Single substitutions in a minibinder against ribosomal protein uL10

The target is the large ribosomal subunit protein uL10 from Actinomycetota.

Target sequence: MLRREKEAVIAEVAELLEGTDTVFVSDYRGLTVAQLSELRGTLRQSGARFKIVKNTLGTLAAERAGRETLKDLLAGPTAVTFCGDDPVAAAKAIADYARTHPQLEVRGGLMAGALLDAGQLRALASLPPRDTLVAQVVGTLAAPMTGLVTVLQGTISGFVRALNQVAEQKAAAGEA

Starting minibinder: SEFMRRKAKRLEDNILKYLITAVLLTEAQEEYEREGSEEIRKRIEELKAKLRRDAETVMAIAAE

Structure prediction before any mutation:
Amino acid sequence: MLRREKEAVIAEVAELLEGTDTVFVSDYRGLTVAQLSELRGTLRQSGARFKIVKNTLGTLAAERAGRETLKDLLAGPTAVTFCGDDPVAAAKAIADYARTHPQLEVRGGLMAGALLDAGQLRALASLPPRDTLVAQVVGTLAAPMTGLVTVLQGTISGFVRALNQVAEQKAAAGEA
Amino acid sequence: SEFMRRKAKRLEDNILKYLITAVLLTEAQEEYEREGSEEIRKRIEELKAKLRRDAETVMAIAAE
């Protein structure tokens, strides 16, 4: 690869990292070209971009973008998924594909400046759809006195409980 | 404005961090009911502390 081509890749990946708060890192070894094309298309439908990145170039791009913690995940054959506006949908797409294609091995990710392990990515994939979450956030924030975010659905009871505690504290302060 | 758009993005991302912790806590609590190990109990306490911190972060961003 020419030096010019290497710089173009570094610049592209750095720009993607600067524009994306959530990325997933996977090992793609053993997937066929057809399978990679299928996965790339599926991720595009969720607004994500899937890119195979040489680790030396990915490391330089991560440094340029101020995302150096990503380097901990750059070992062996590396594919990066740059989540768009819907990291839950991207996480579901990756998790679903990995379930039927064991050659896709999720290493982890980076979200809001923190490393995610594979278990945390699975947890992210289990969340309700973004449209459901957005509807609940809008409904909660429209409440005049609280500004709390509430999420309805099964495994999210801890979130609802924590937000209710804050709402109760604010209501008690207003009454006193 | 660009400030409000960035704040909304940060808020959304940090809400997701909180929700991830909530899912992990729920799963650990279910595992504890089945197996009851001290190791799982310690993990539950750690996840509860993290959940509280994650909630505080969300509220701090919202208040900006």

All structures and binding outcomes described here are computational predictions, and none has been measured.

The first variant, Ile20His, is predicted to destabilize the complex severely. In the starting design, Ile20 on the binder's first helix packs against target Gln120 and Leu124, whereas with histidine no binding arrangement can be modelled reliably. A polar, flat imidazole is probably a poor replacement for a branched aliphatic group beside that leucine. The starting design remains the incumbent, the best design so far.

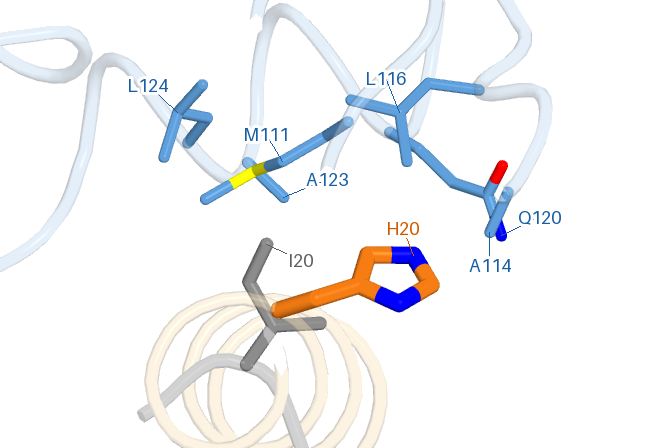
Ile20His is shown near target Met111, Gln120, Ala123 and Leu124, with the old side chain in gray, the new one in orange and target residues in blue. Dashes in these pictures mark polar contacts in a single prediction; a bond that most other predictions lack is treated as absent in the text.

Asp13Glu, also in the first helix, is predicted to stabilize the complex. The binder's aspartate lies close to the like charge of target Asp21. Glutamate keeps that unfavorable pairing, but also packs against Asp21 and forms a hydrogen bond with target Thr22. The extra methylene seems to provide the reach for contacts that offset some of the repulsion. This variant becomes the incumbent.

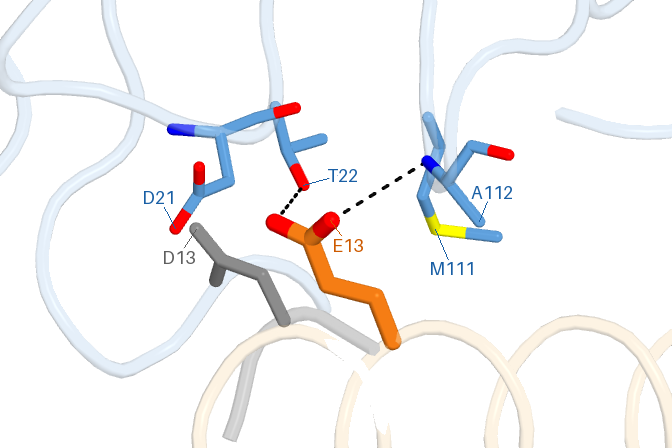
Asp13Glu is shown with target Asp21, Thr22, Met111 and Ala112.

With Leu11Glu, the prediction is a strongly destabilized complex, and the substitution is discarded. Binder Leu11 has no persistent contact with the target, yet the glutamate variant cannot be placed with any certainty. The contacts do not explain this result, although the leucine may support the binder's own fold.

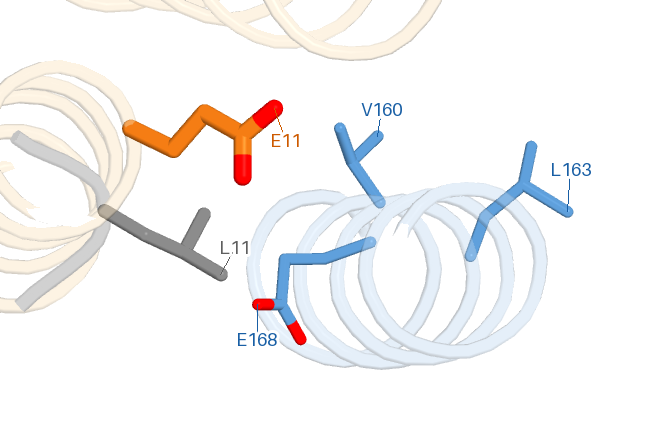
Leu11Glu is shown with target Val160, Leu163 and Glu168.

Ala63Val leaves predicted stability essentially unchanged. Neither side chain, near the end of the binder's second helix, touches the target consistently. The binder shifts, bringing its Tyr18 against target Phe159 while its Met59 leaves target Met145, and these changes may roughly cancel. The incumbent is retained.

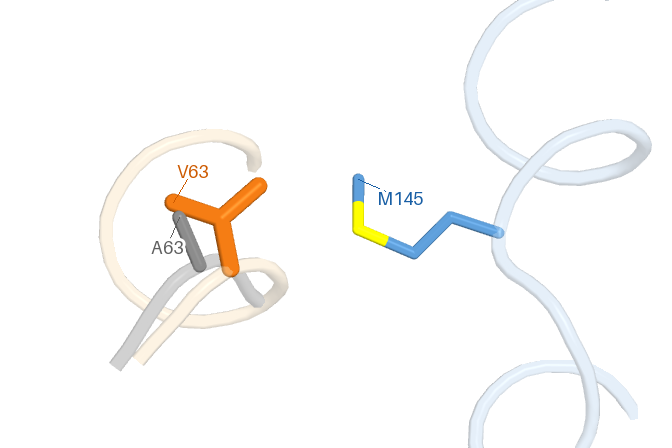
Ala63Val is shown with target Met145, the old binder superimposed on the new pose.

The Leu16Ile substitution is predicted to destabilize the complex. Binder Leu16 rests on target Pro87 and Met111, but its isomer yields no dependable model of the bound state. Because both residues are hydrophobic and equal in size, shape is the likely cause: isoleucine branches nearer the backbone and may not fit the same surface. Leucine stays.

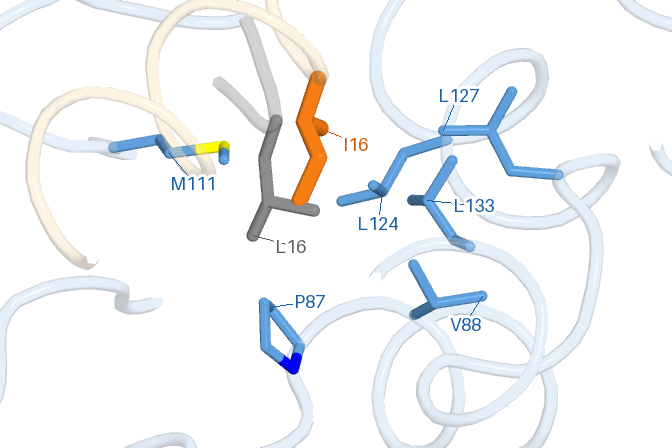
Leu16Ile is shown with target Pro87, Val88, Met111, Leu124 and Leu127.

Leu19Gly is predicted to stabilize the complex greatly. Binder Leu19 packs against target Leu127 and Leu133, which glycine only grazes. The binder, however, settles into a new position, where its Glu12 packs against target Arg130, its Ile15 against target Leu133 and its Leu16 against target Leu127, while its Met59 loses target Met145. Glycine usually costs a helix stability, but here removing a bulky side chain appears to let neighboring residues take over the same hydrophobic patch with a better fit. The variant, carrying Glu13 and Gly19, is the new incumbent.

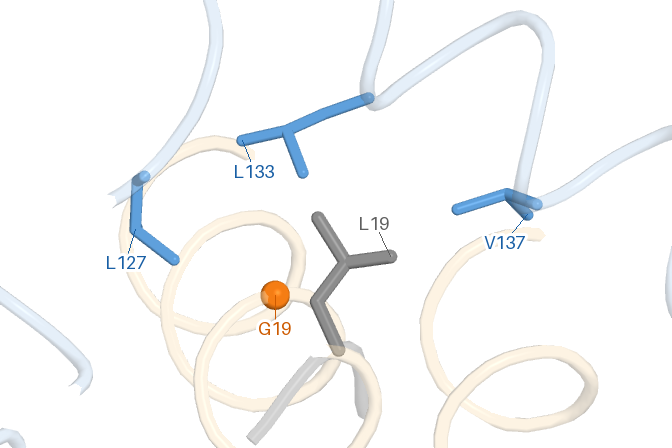
Leu19Gly is shown with target Leu127, Leu133 and Val137.

Glu12Gly has no appreciable effect on the predicted stability of the complex. Binder Glu12 both packs against target Arg130 and forms a salt bridge with it, and glycine keeps neither interaction. The ion pair thus seems to contribute little, perhaps because water competes well for both charges. The substitution is not carried forward.

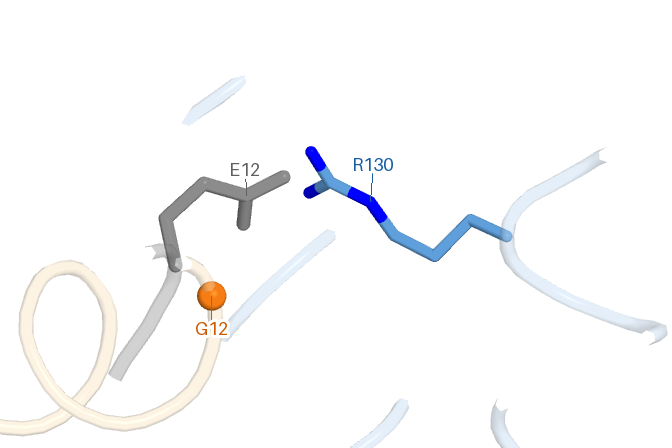
Glu12Gly is shown with target Arg130.

Predicted stability is likewise about the same with Ala8Ser. In this comparison neither alanine nor serine, early in the binder's first helix, holds a lasting contact with the target, so the added hydroxyl has no evident partner there. The incumbent keeps its alanine.

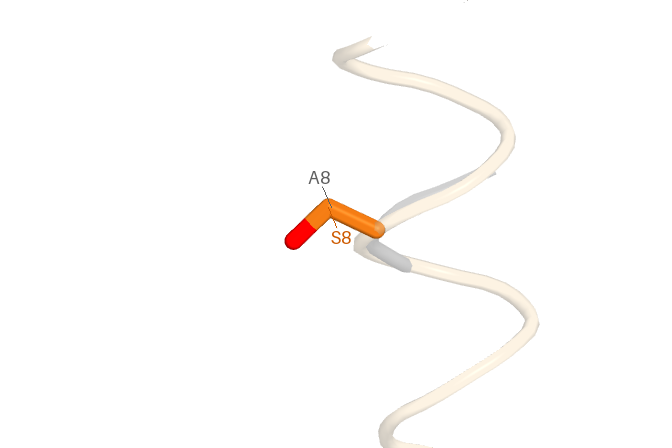
Ala8Ser is shown with the old binder superimposed on the new pose and no target residue near enough to draw.

Replacing binder Tyr18 with aspartate, Tyr18Asp, is predicted to destabilize the complex. The tyrosine packs against target Gln136, Val137 and Thr140, and hydrogen bonds to Thr140 and the backbone of Gln136. Aspartate retains only the packing on Val137. As the binder moves, its Ile15 trades target Leu133 for Leu152 and its Ala22 meets target Gln136 and Val137, but its Glu12 loses packing on target Arg130 and its Arg52 loses a hydrogen bond to the backbone of target Thr140. A short, charged side chain apparently cannot replace a ring that covers this helical surface and presents a hydroxyl at its tip. Tyr18 is kept.

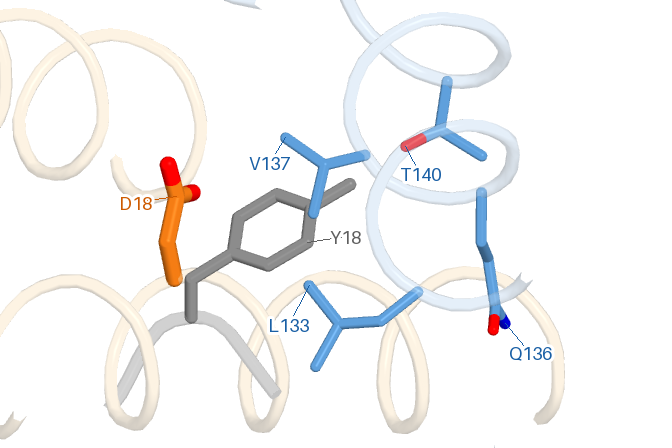
Tyr18Asp is shown with target Leu133, Gln136, Val137 and Thr140.

The Ile15Thr variant is predicted to be about as stable in complex as the incumbent, which stands. Threonine, like isoleucine, packs against target Leu133, although binder Glu12 no longer packs against target Arg130. Both side chains are β-branched, and the smaller, more polar one seems sufficient for this contact.

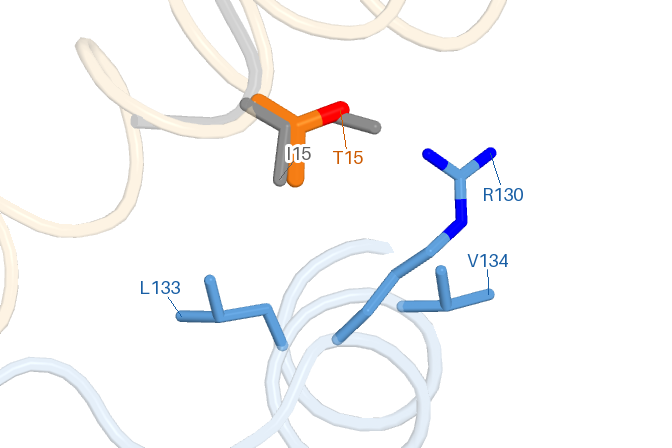
Ile15Thr is shown with target Arg130, Leu133 and Val134.

Ala62Arg, in the second helix, is predicted to destabilize the complex and is not adopted. The alanine only brushes target Leu163, whereas arginine packs against target Val138 and the binder is displaced. Binder Ile15 gains target Val134 and Val137, and binder Val58 gains target Leu141, but binder Leu16 leaves target Leu127 and binder Tyr18 loses both its packing and its hydrogen bond with target Gln136. Accommodating a long, charged side chain among nonpolar residues probably costs more than the new contacts return.

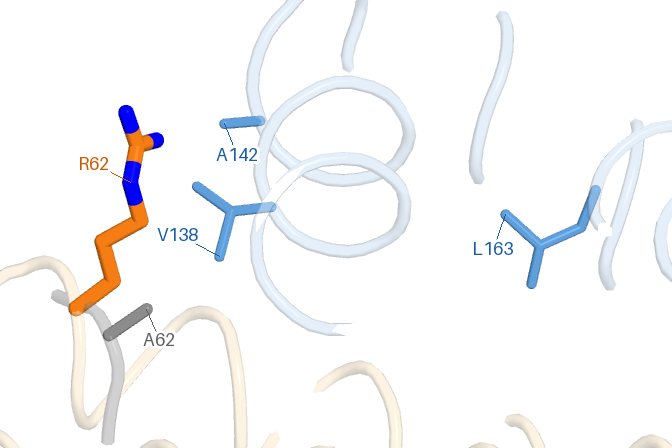
Ala62Arg is shown with target Val138, Ala142 and Leu163.

A further substitution at position 13, Glu13Leu, is predicted to stabilize the complex. In the incumbent, binder Glu13 packs against target Ala112 and still lies near the negative charge of target Asp21. Leucine removes that repulsion and packs against target Asp21, Met111 and Ala112, although binder Arg52 loses contact with target Pro144. Taken with the earlier gain from glutamate, this suggests that the site rewards a side chain large enough to pack, and more so one without negative charge. The variant with Leu13 and Gly19 becomes the incumbent.

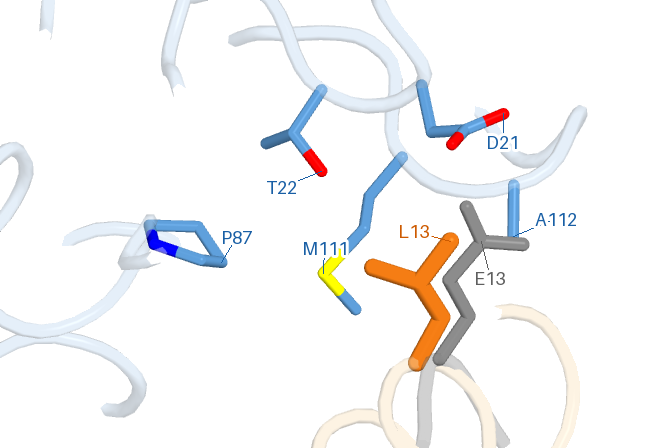
Glu13Leu is shown with target Asp21, Thr22, Pro87, Met111 and Ala112.

For Leu51Tyr, the complex is predicted to be destabilized. Both side chains, on the binder's second helix, make only marginal contact with target Thr140, but the binder moves when tyrosine is present. Its Ile15 gains target Val137 and its Tyr18 and Val58 gain target Leu141, while its Leu16 loses target Leu127 and its Tyr18 loses its hold on target Gln136. These losses echo those of Ala62Arg, suggesting that the larger ring acts indirectly by disturbing the first helix's placement. The incumbent is unchanged.

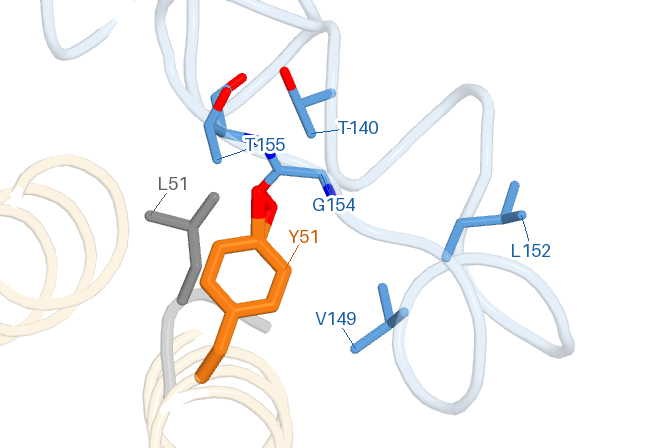
Leu51Tyr is shown with target Thr140, Val149, Leu152 and Thr155.

Glu12Asp neither stabilizes nor destabilizes the predicted complex to a notable degree. The shorter aspartate preserves the salt bridge with target Arg130 but gives up the packing against it. As with glycine, the result implies that little depends on this binder side chain, and Glu12 remains.

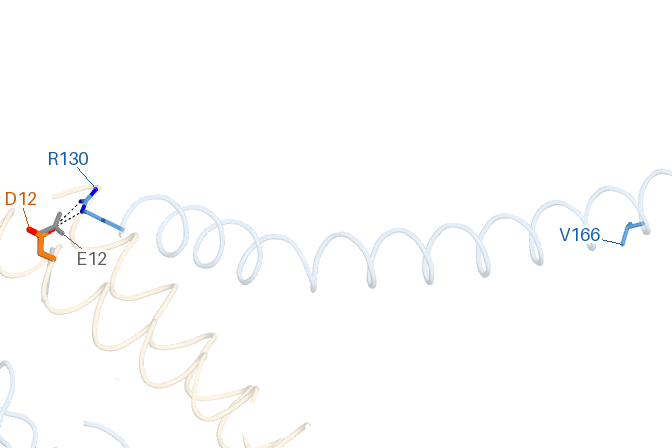
Glu12Asp is shown with target Arg130 and Val166.

Ala55Leu is predicted to destabilize the complex. Binder Ala55 packs against target Thr140 and Leu141, yet the larger leucine makes only a glancing contact with Leu141. The binder shifts, and its Tyr18 loses its packing on target Gln136 along with its hydrogen bonds to the Gln136 backbone and Thr140. The space probably suits a methyl group, so that extra bulk pushes the partners out of register. Alanine is retained.

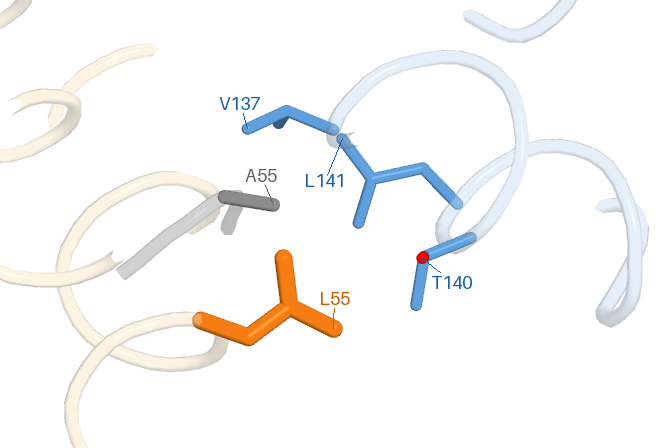
Ala55Leu is shown with target Val137, Thr140 and Leu141.

Glu56Met makes little difference to predicted stability. Glutamate and methionine alike lie at the fringe of the interface, scarcely reaching target Leu141, so the more hydrophobic side chain appears to find little surface to bury. The incumbent stands.

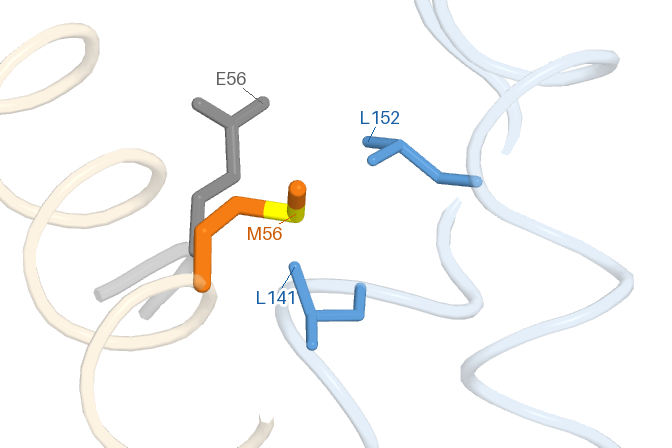
Glu56Met is shown with target Leu141 and Leu152.

The best design overall carries Asp13Leu, reached by way of glutamate, and Leu19Gly. It is predicted to form a much more stable complex than the starting design, and its interface is modelled with confidence.

Final minibinder: SEFMRRKAKRLELNILKYGITAVLLTEAQEEYEREGSEEIRKRIEELKAKLRRDAETVMAIAAE

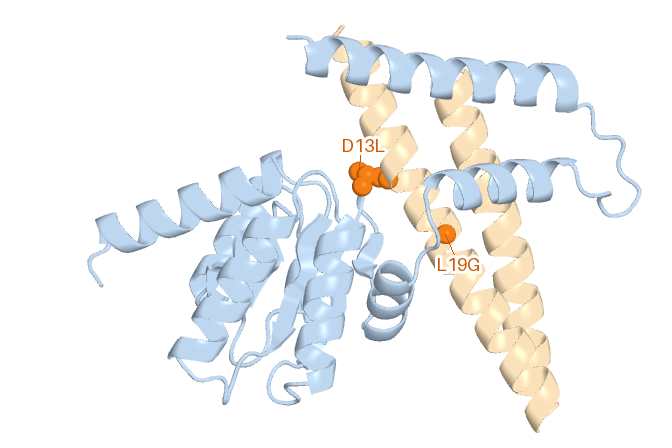
The whole final complex is shown with the target in pale blue, the binder in pale orange and the side chains that differ from the start as orange spheres.

Against this target, the predictions favor a closely fitted, mostly hydrophobic interface carried by both binder helices. On the first, they favor leucine at position 13 against target Asp21, Met111 and Ala112, leucine at 16 against target Pro87, Val88, Met111, Leu124 and Leu127, and isoleucine at 20 against target Gln120 and Leu124. Position 18 is best served, of the residues compared, by tyrosine, which packs and hydrogen bonds along target Gln136 to Thr140. Glycine is favored at 19, apparently because it leaves room for its neighbors. On the second helix, alanine is favored at 55 and 62, while binder Val58 and Met59, which are not varied, cover a nonpolar surface including target Val137 and Phe159.

The predictions tolerate the changes tried at binder positions 8, 12, 15, 56 and 63, including loss of the salt bridge to target Arg130. They disfavor negative charge at 13, next to target Asp21, and at 11 and 18, as well as isoleucine at 16 and histidine at 20. They also disfavor added bulk at 51, 55 and 62, which in each case accompanies a shift that separates binder Tyr18 from target Gln136.